Tuning a nanobody against a DUF982 protein

The starting design is a nanobody modelled against a helical surface of a DUF982 domain-containing protein from Fererhizobium litorale. Every structure and outcome here comes from computation, with no affinity measured.

Target sequence: MVLKVWDSPVVFVDGKGIETITSTSSALRYLIENWAPDCGPLHLMAREVCMDVLEDLADREDARAAFVAAIEELGGTLMQ

Starting nanobody: EVQLVESGGGLVQAGGSLRLSCVASGISISSKILAWYRQPPGNERDWVATIWKSHTVYADSVKGRFTVSRDNAKNTLYLQMNSLEPEDTATYYCWDRKNKIWGQGTLVTVSS

Predicted complex (target, then binder):
């Protein structure tokens, strides 16, 4: 699967510690593996945008932005 | 100042259709995460749909019946509601995620 690497990584803290996500495919994997029944609309949007990017139907930086929004919705702490 | 004003609500028979509008001022909607929520009488506010750029997602209960869209020239968000059911009766709100601003709401009543 094509990685679709982003211009800059997303670094954040979740329940397992510090996570670093650098690509659309890694972001999609993270979203799928960390799904819960109470996940909100931005989790769903990030998954849809990531899938569109991997099909060459959307900009990879849109996936990054959608992923950041999903992490914020989930309560993760973004690190800069 | 950012304002969102919903309109288009009313009384409609089950099986009918209705289009809601949300006119925005103080922001451009073209690149914003915007959403529709609804609050049935006596219940909590429920998510309906979210739009960002060309990306849209829907709650399972409305998928296939409702369509969110926008007209950037009119700075207006739309919710097209088809195949309406009595369970769709609610006050519908548009919501701007970034500014955390709600509209005043527009009431939709679906009669059997």
């Amino acid at each position: 699967m094509v990685l679709k690497v982003w211009d800059s990584p997303v670094v954040f803290v979740d329940g397992k510690g510090i996570e670093t996500i650098t690509s659309t495919s890694s972001a999609l994997r993270y979203l799928i593996e960390n799904w819960a029944p109470d996940c909100g609309p931005l989790h769903l949007m990030a998954r849809e945008v990531c899938m569109d990017v991997l099909e060459d139907l959307a900009d990879r930086e849109d996936a990054r932005a959608a992923f950041v929004a999903a992490i914020e919705e989930l309560g993760g702490t973004l690190m800069q | 100042e950012v304002q969102l004003v919903e309109s288009g609500g009313g009384l409609v028979q089950a099986g009918g259709s209705l289009r809601l509008s949300c006119v925005a001022s103080g922001i451009s909607i073209s690149s914003k995460i915007l959403a529709w929520y609804r609050q049935p009488p006596g219940n909590e506010r429920d998510w309906v749909a979210t739009i960002w750029k060309s990306h849209t997602v829907y709650a399972d209960s409305v998928k296939g019946r409702f369509t969110v869209s926008r007209d950037n020239a009119k700075n207006t968000l739309y919710l097209q509601m088809n195949s309406l059911e009595p369970e769709d009766t609610a006050t519908y709100y548009c919501w701007d995620r970034k500014n955390k601003i709600w509209g005043q709401g527009t009431l939709v009543t679906v009669s059997s």

Residues are numbered sequentially along each chain, not by an antibody scheme. The binder leans mostly on CDR2, whose Thr50, Trp52, His55 and Val57 surround the target's Met45. Trp52 also reaches the target's Asp62 and Ala65, His55 its Val49, and Val57 its Leu44 and Glu48, while Lys53 forms a salt bridge with Asp62. Framework Trp47 rests on the target's Pro41 and Leu44. Ile33 in CDR1 and Arg97 in CDR3 meet the target's Leu42, and Arg97 also touches Ala69 and pairs with Glu72. Each round mutates the parent, meaning the best design so far.

Adding H55I to the binder should make binding much weaker. The parent's His55 lies against the target's Met45 and Val49, but with isoleucine the model finds no convincing pose. A branched hydrocarbon may be a poor substitute for a polar ring so near the target's acidic Glu48 and Asp52.

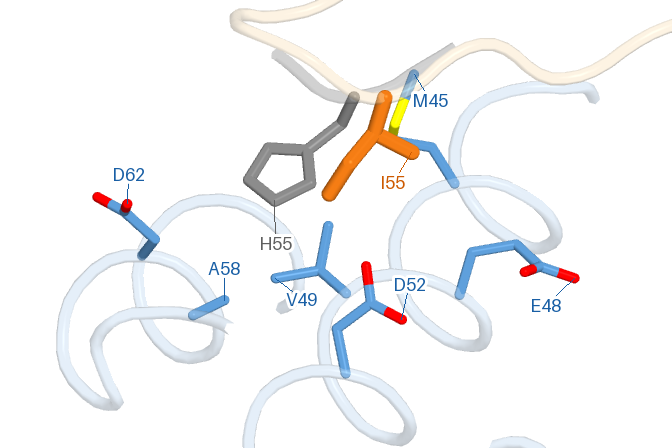
H55I near the target's Met45, Glu48, Val49 and Asp52, with the old side chain gray, the new one orange and target residues blue. The close-ups each come from a single predicted structure, whose polar contacts are dashed; some don't hold up in repeat predictions, and the text doesn't count them.

On the matter of T56A, predicted binding is essentially unaffected. Threonine and alanine both only graze the target's Met45, so this CDR2 side chain seems to contribute little directly. The binder's Lys53 loses some packing on Asp62 at no evident cost, and the parent stays.

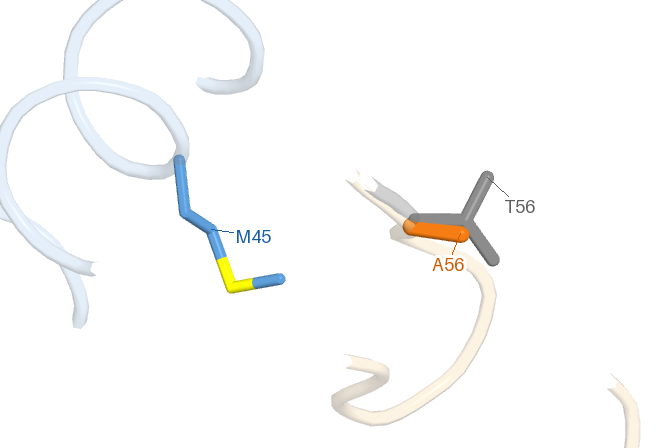
T56A beside the target's Met45.

With H55R+T56L in place, the binder is predicted to fall far short of the parent. The pair replaces a ring that covers the target's Met45 and Val49 and enlarges its peripheral neighbour. No reliable pose emerges, so there are no new contacts to inspect, and the blame cannot be assigned to either mutation.

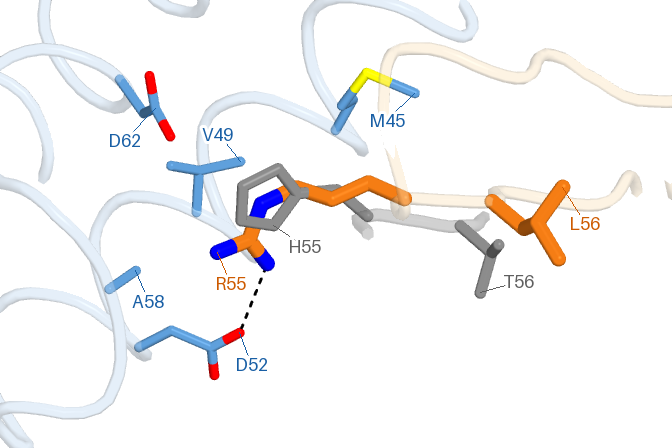
H55R+T56L near the target's Met45, Val49 and Asp52.

From what the model says, R97P likely diminishes binding. Proline keeps contact with the target's Leu42 but gives up Ala69 and the Glu72 salt bridge, while the binder's Trp52 picks up Val49 and Ala66. Proline also restricts the backbone, so the cost could lie in the shape of CDR3 and need not come from the lost charge.

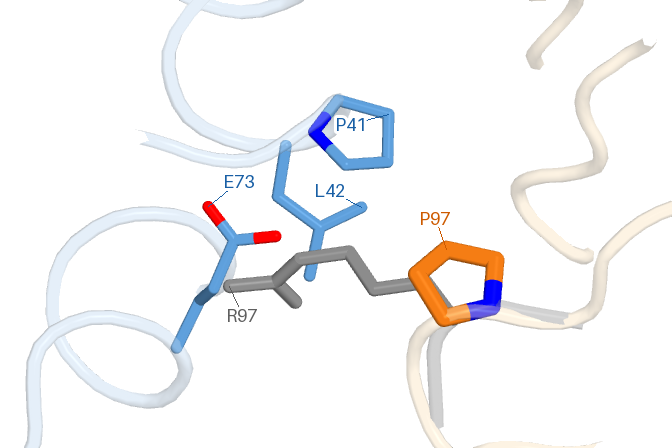
R97P near the target's Pro41, Leu42 and Glu73, with the old binder laid onto the new pose.

K53S+Y58F amounts to a large predicted setback. Serine is too short and lacks the charge to replace the binder's Lys53 against the target's Asp62, and both packing and salt bridge disappear. Position 58 only brushes the target's Leu44 with either ring. The lost charge pair is therefore the likelier cause, though it is not tested alone.

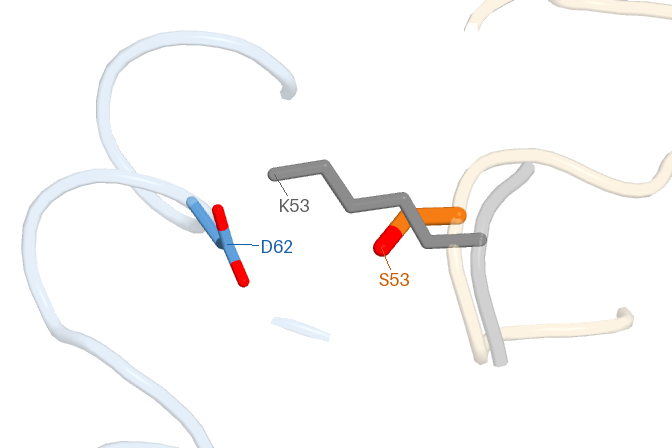
K53S beside the target's Asp62.

In the model, H55M+T56I appears to compromise binding severely. The binder's Met55 touches more of the target than histidine does, adding Glu48 and Asp52 to Met45 and Val49, while Ile56 makes no lasting contact. Broader contact need not be better: methionine offers those two carboxylates no good polar partner. The bulkier residue at 56 may also contribute.

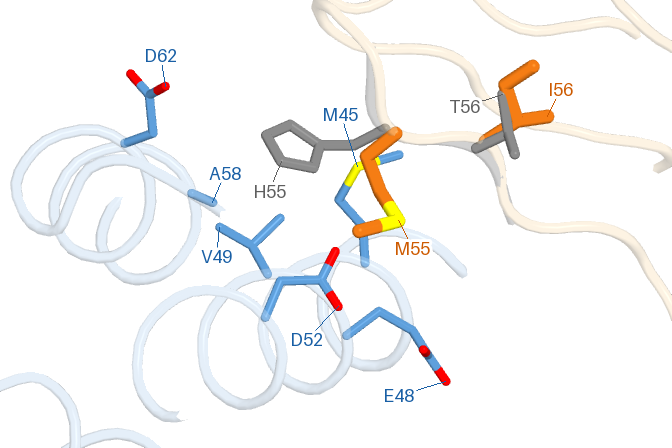
H55M+T56I near the target's Met45, Glu48, Val49 and Asp52.

Introducing T50S should weaken binding sharply. The binder's Thr50 packs against the target's Met45, whereas serine, one methyl group smaller, only skims Met45 and Pro41. New contacts from the binder's Trp52 and His55 do not compensate. That methyl probably completes a snug fit in the middle of the interface.

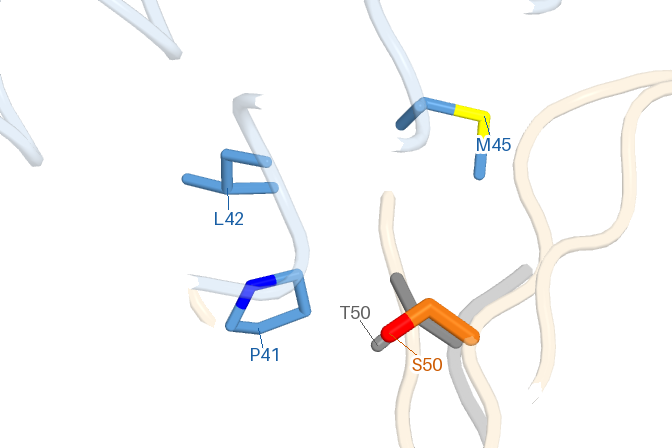
T50S near the target's Pro41, Leu42 and Met45.

As for I51M+R97I, predicted binding suffers. The binder's position 51 hardly meets the target's Met45 before or after. Ile97, like proline, holds on to the target's Leu42 and loses Ala69 and Glu72. Neither nonpolar replacement at 97 has helped, although here the second mutation clouds the comparison.

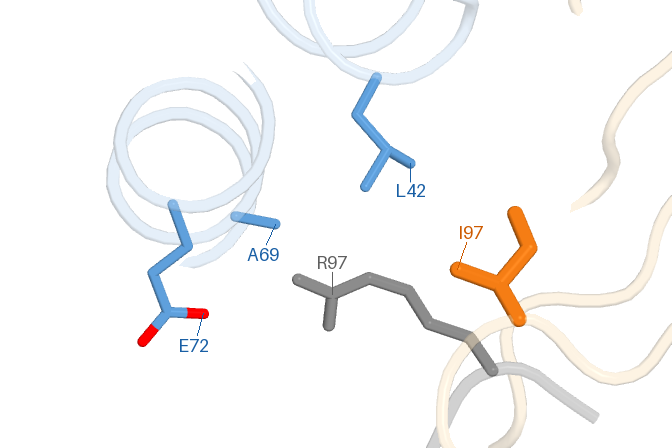
R97I near the target's Leu42, Ala69 and Glu72.

Carrying T50L+W52N, the binder is expected to underperform the parent. Leu50 spreads across the target's Pro41, Leu42 and Met45, but Asn52 retains only Met45, abandoning Asp62 and Ala65. The binder's His55 gains contacts with the target's Glu48 and Asp52. Losing the broad aromatic face plausibly outweighs these gains, leaving leucine's own effect unknown.

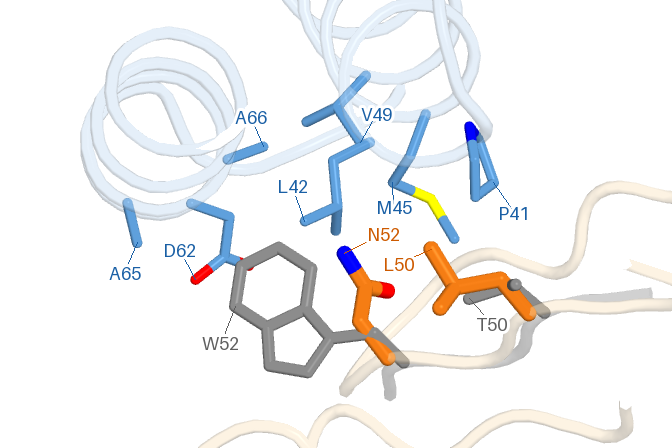
T50L+W52N near the target's Pro41, Leu42, Met45, Asp62 and Ala65.

The model suggests that T50R+W52R greatly reduces binding. Both original side chains lie on the target's Met45, and the variant has no dependable pose. Two long, positively charged residues are probably hard to accommodate against this largely nonpolar patch.

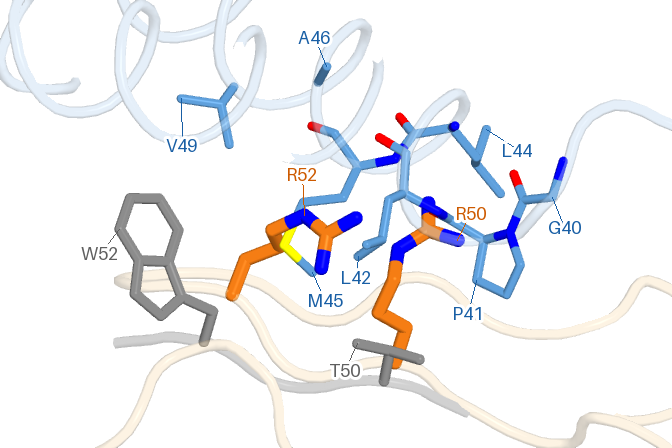
T50R+W52R near the target's Pro41, Leu42, Met45 and Val49, with the variant laid onto the earlier design's pose.

The computed verdict on R97N is an improvement. Asparagine gives up the target's Ala69 and the Glu72 salt bridge and only grazes Leu42, so the contacts do not explain the gain. The result does suggest that this salt bridge is dispensable, and that its loss alone cannot account for the proline and isoleucine outcomes. R97N joins the parent.

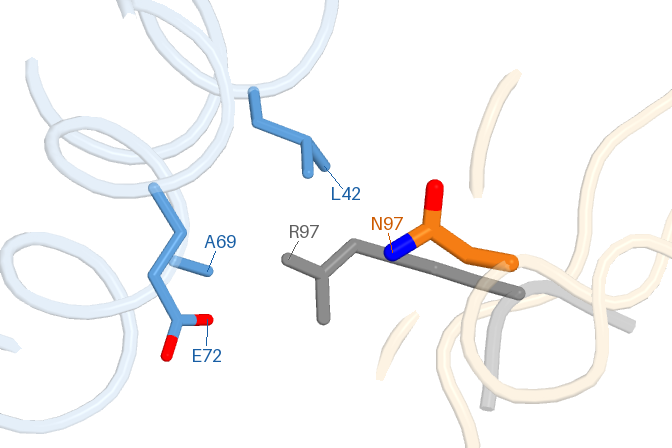
R97N near the target's Leu42, Ala69 and Glu72.

By the model's account, W52F+V57I appears to boost binding. In the current parent, Trp52 rests on the target's Asp62 and Ala65, while Phe52 covers Met45, Asp62 and Ala66. Ile57 keeps the target's Leu44 and Met45 and trades Glu48 for Pro41. The binder's His55 gains a hydrogen bond to the target's Asp52, and Trp47 lets go of Leu44. A smaller ring and a longer aliphatic side chain may fit the nonpolar surface better, but their shares cannot be separated. Both are carried forward.

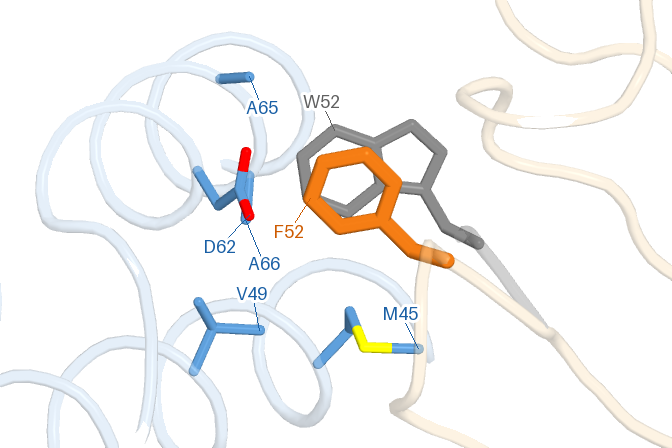
W52F near the target's Met45, Asp62, Ala65 and Ala66.

Adding I51G+F52L should make binding far weaker. The binder's Leu52 still meets the target's Met45 and Asp62 but no longer reaches Ala66. Position 51 remains marginal to the interface, yet glycine there could loosen the strand that presents the CDR2 side chains. Either that flexibility or the missing ring could be responsible.

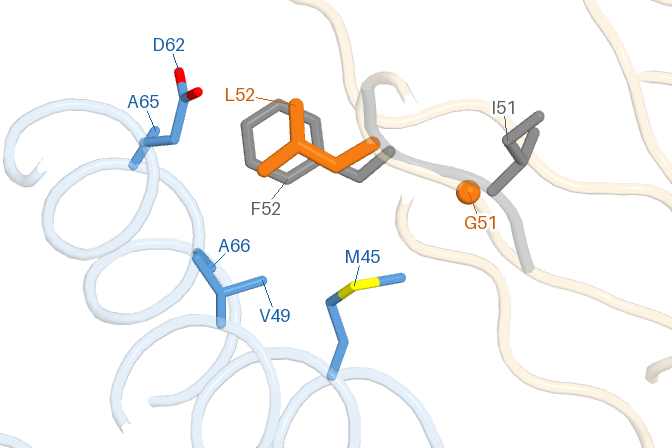
I51G+F52L near the target's Met45, Asp62 and Ala66.

With I33T+N97G, predicted binding suffers badly. In the parent, both binder positions only brush the target's Leu42 and Ala69. Thr33 now packs on Leu42, Gly97 grazes it, and the binder's Lys98 finds a salt bridge with Glu72, while Ile57 loses Pro41. These contacts hardly explain so large a drop, though glycine may make CDR3 too flexible.

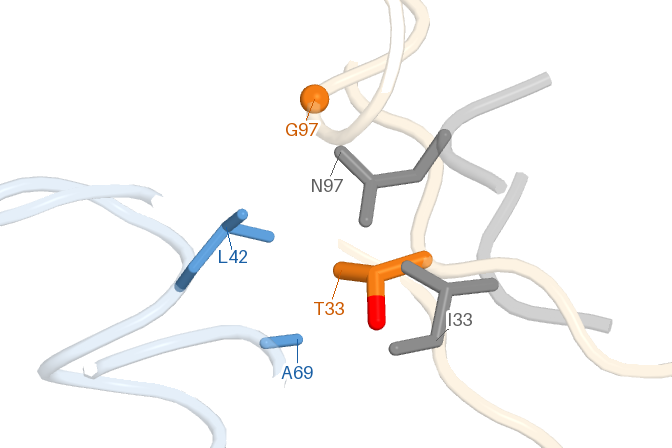
I33T+N97G near the target's Leu42 and Ala69.

With K32A+H55R in place, the binder is predicted to outperform the parent. Position 32 in CDR1 has no stable target contact either way. Arg55 keeps the target's Met45 and Val49, adds Glu48, and replaces histidine's hydrogen bond with salt bridges to both Glu48 and Asp52. The binder's Phe52 also gains Ala65. Arginine seems well matched here, with a hydrocarbon stem for the nonpolar residues and a charged tip for the acids, although an indirect effect of K32A remains possible. Its earlier poor showing may reflect T56L or the different parent. Both mutations are kept.

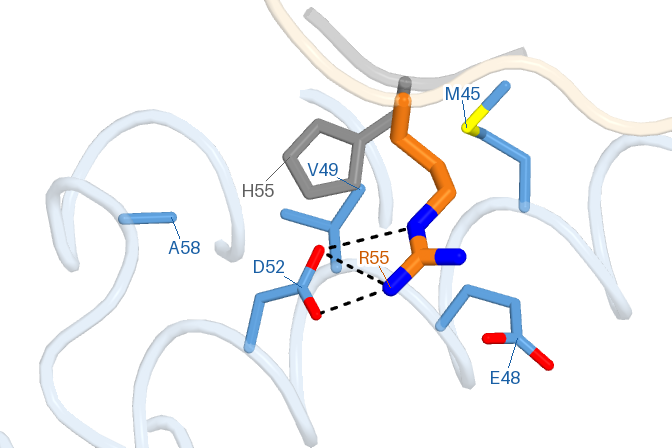
H55R near the target's Met45, Glu48, Val49 and Asp52.

According to the model, R55P likely diminishes binding drastically. Proline cannot reproduce arginine's reach or its salt bridges to the target's Glu48 and Asp52, and it may distort CDR2. No credible pose is found, and the parent stands.

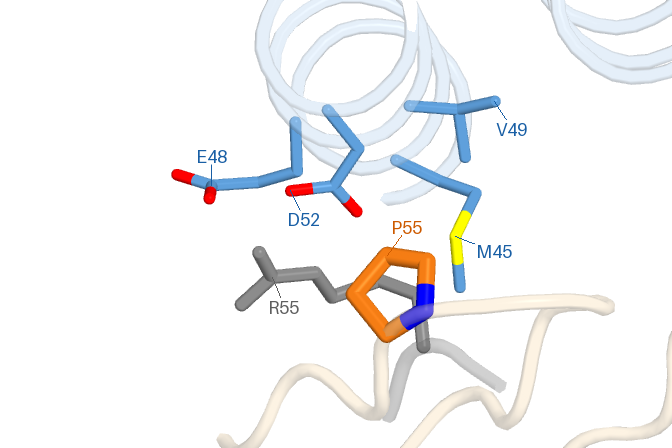
R55P near the target's Met45, Glu48, Val49 and Asp52, with the variant laid onto the earlier design's pose.

The best design overall carries K32A+W52F+H55R+V57I+R97N. It has a confidently modelled interface and is predicted to bind far better than the starting nanobody.

Final nanobody: EVQLVESGGGLVQAGGSLRLSCVASGISISSAILAWYRQPPGNERDWVATIFKSRTIYADSVKGRFTVSRDNAKNTLYLQMNSLEPEDTATYYCWDNKNKIWGQGTLVTVSS

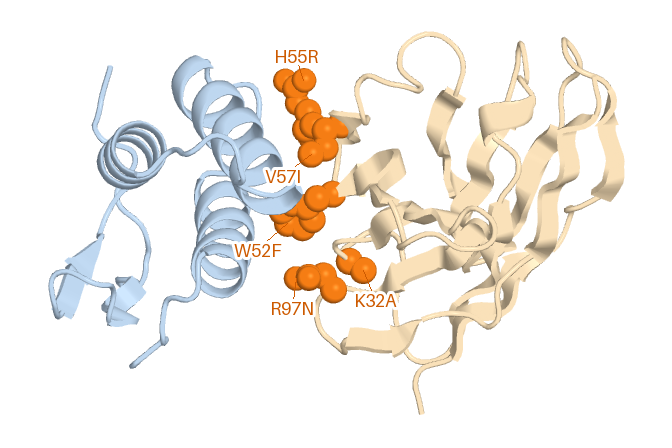
The whole final complex, with the target pale blue, the binder pale orange and the side chains that differ from the start as orange spheres.

For this target, the predictions favor a close nonpolar fit around its Met45, flanked by positive charges that meet its acidic residues. CDR2 carries most of the interface. The preferred binder has threonine at 50 against Met45, an aromatic ring at 52 spanning Met45, Asp62, Ala65 and Ala66, and an aliphatic residue such as isoleucine at 57 over Pro41, Leu44 and Met45, with framework Trp47 also on Pro41. At the edges, the binder's Lys53 pairs with the target's Asp62, and Arg55 with its Glu48 and Asp52. In CDR3, asparagine is favored at 97, and a salt bridge to the target's Glu72 appears unnecessary.

The predictions argue against serine at binder position 50, isoleucine or proline at 55, and proline at 97. With less certainty, because these were tried only in pairs, they also discourage losing the ring at 52 or the charge at 53, arginines at 50 and 52, methionine at 55, bulky residues at 56, and glycine at 51 or 97.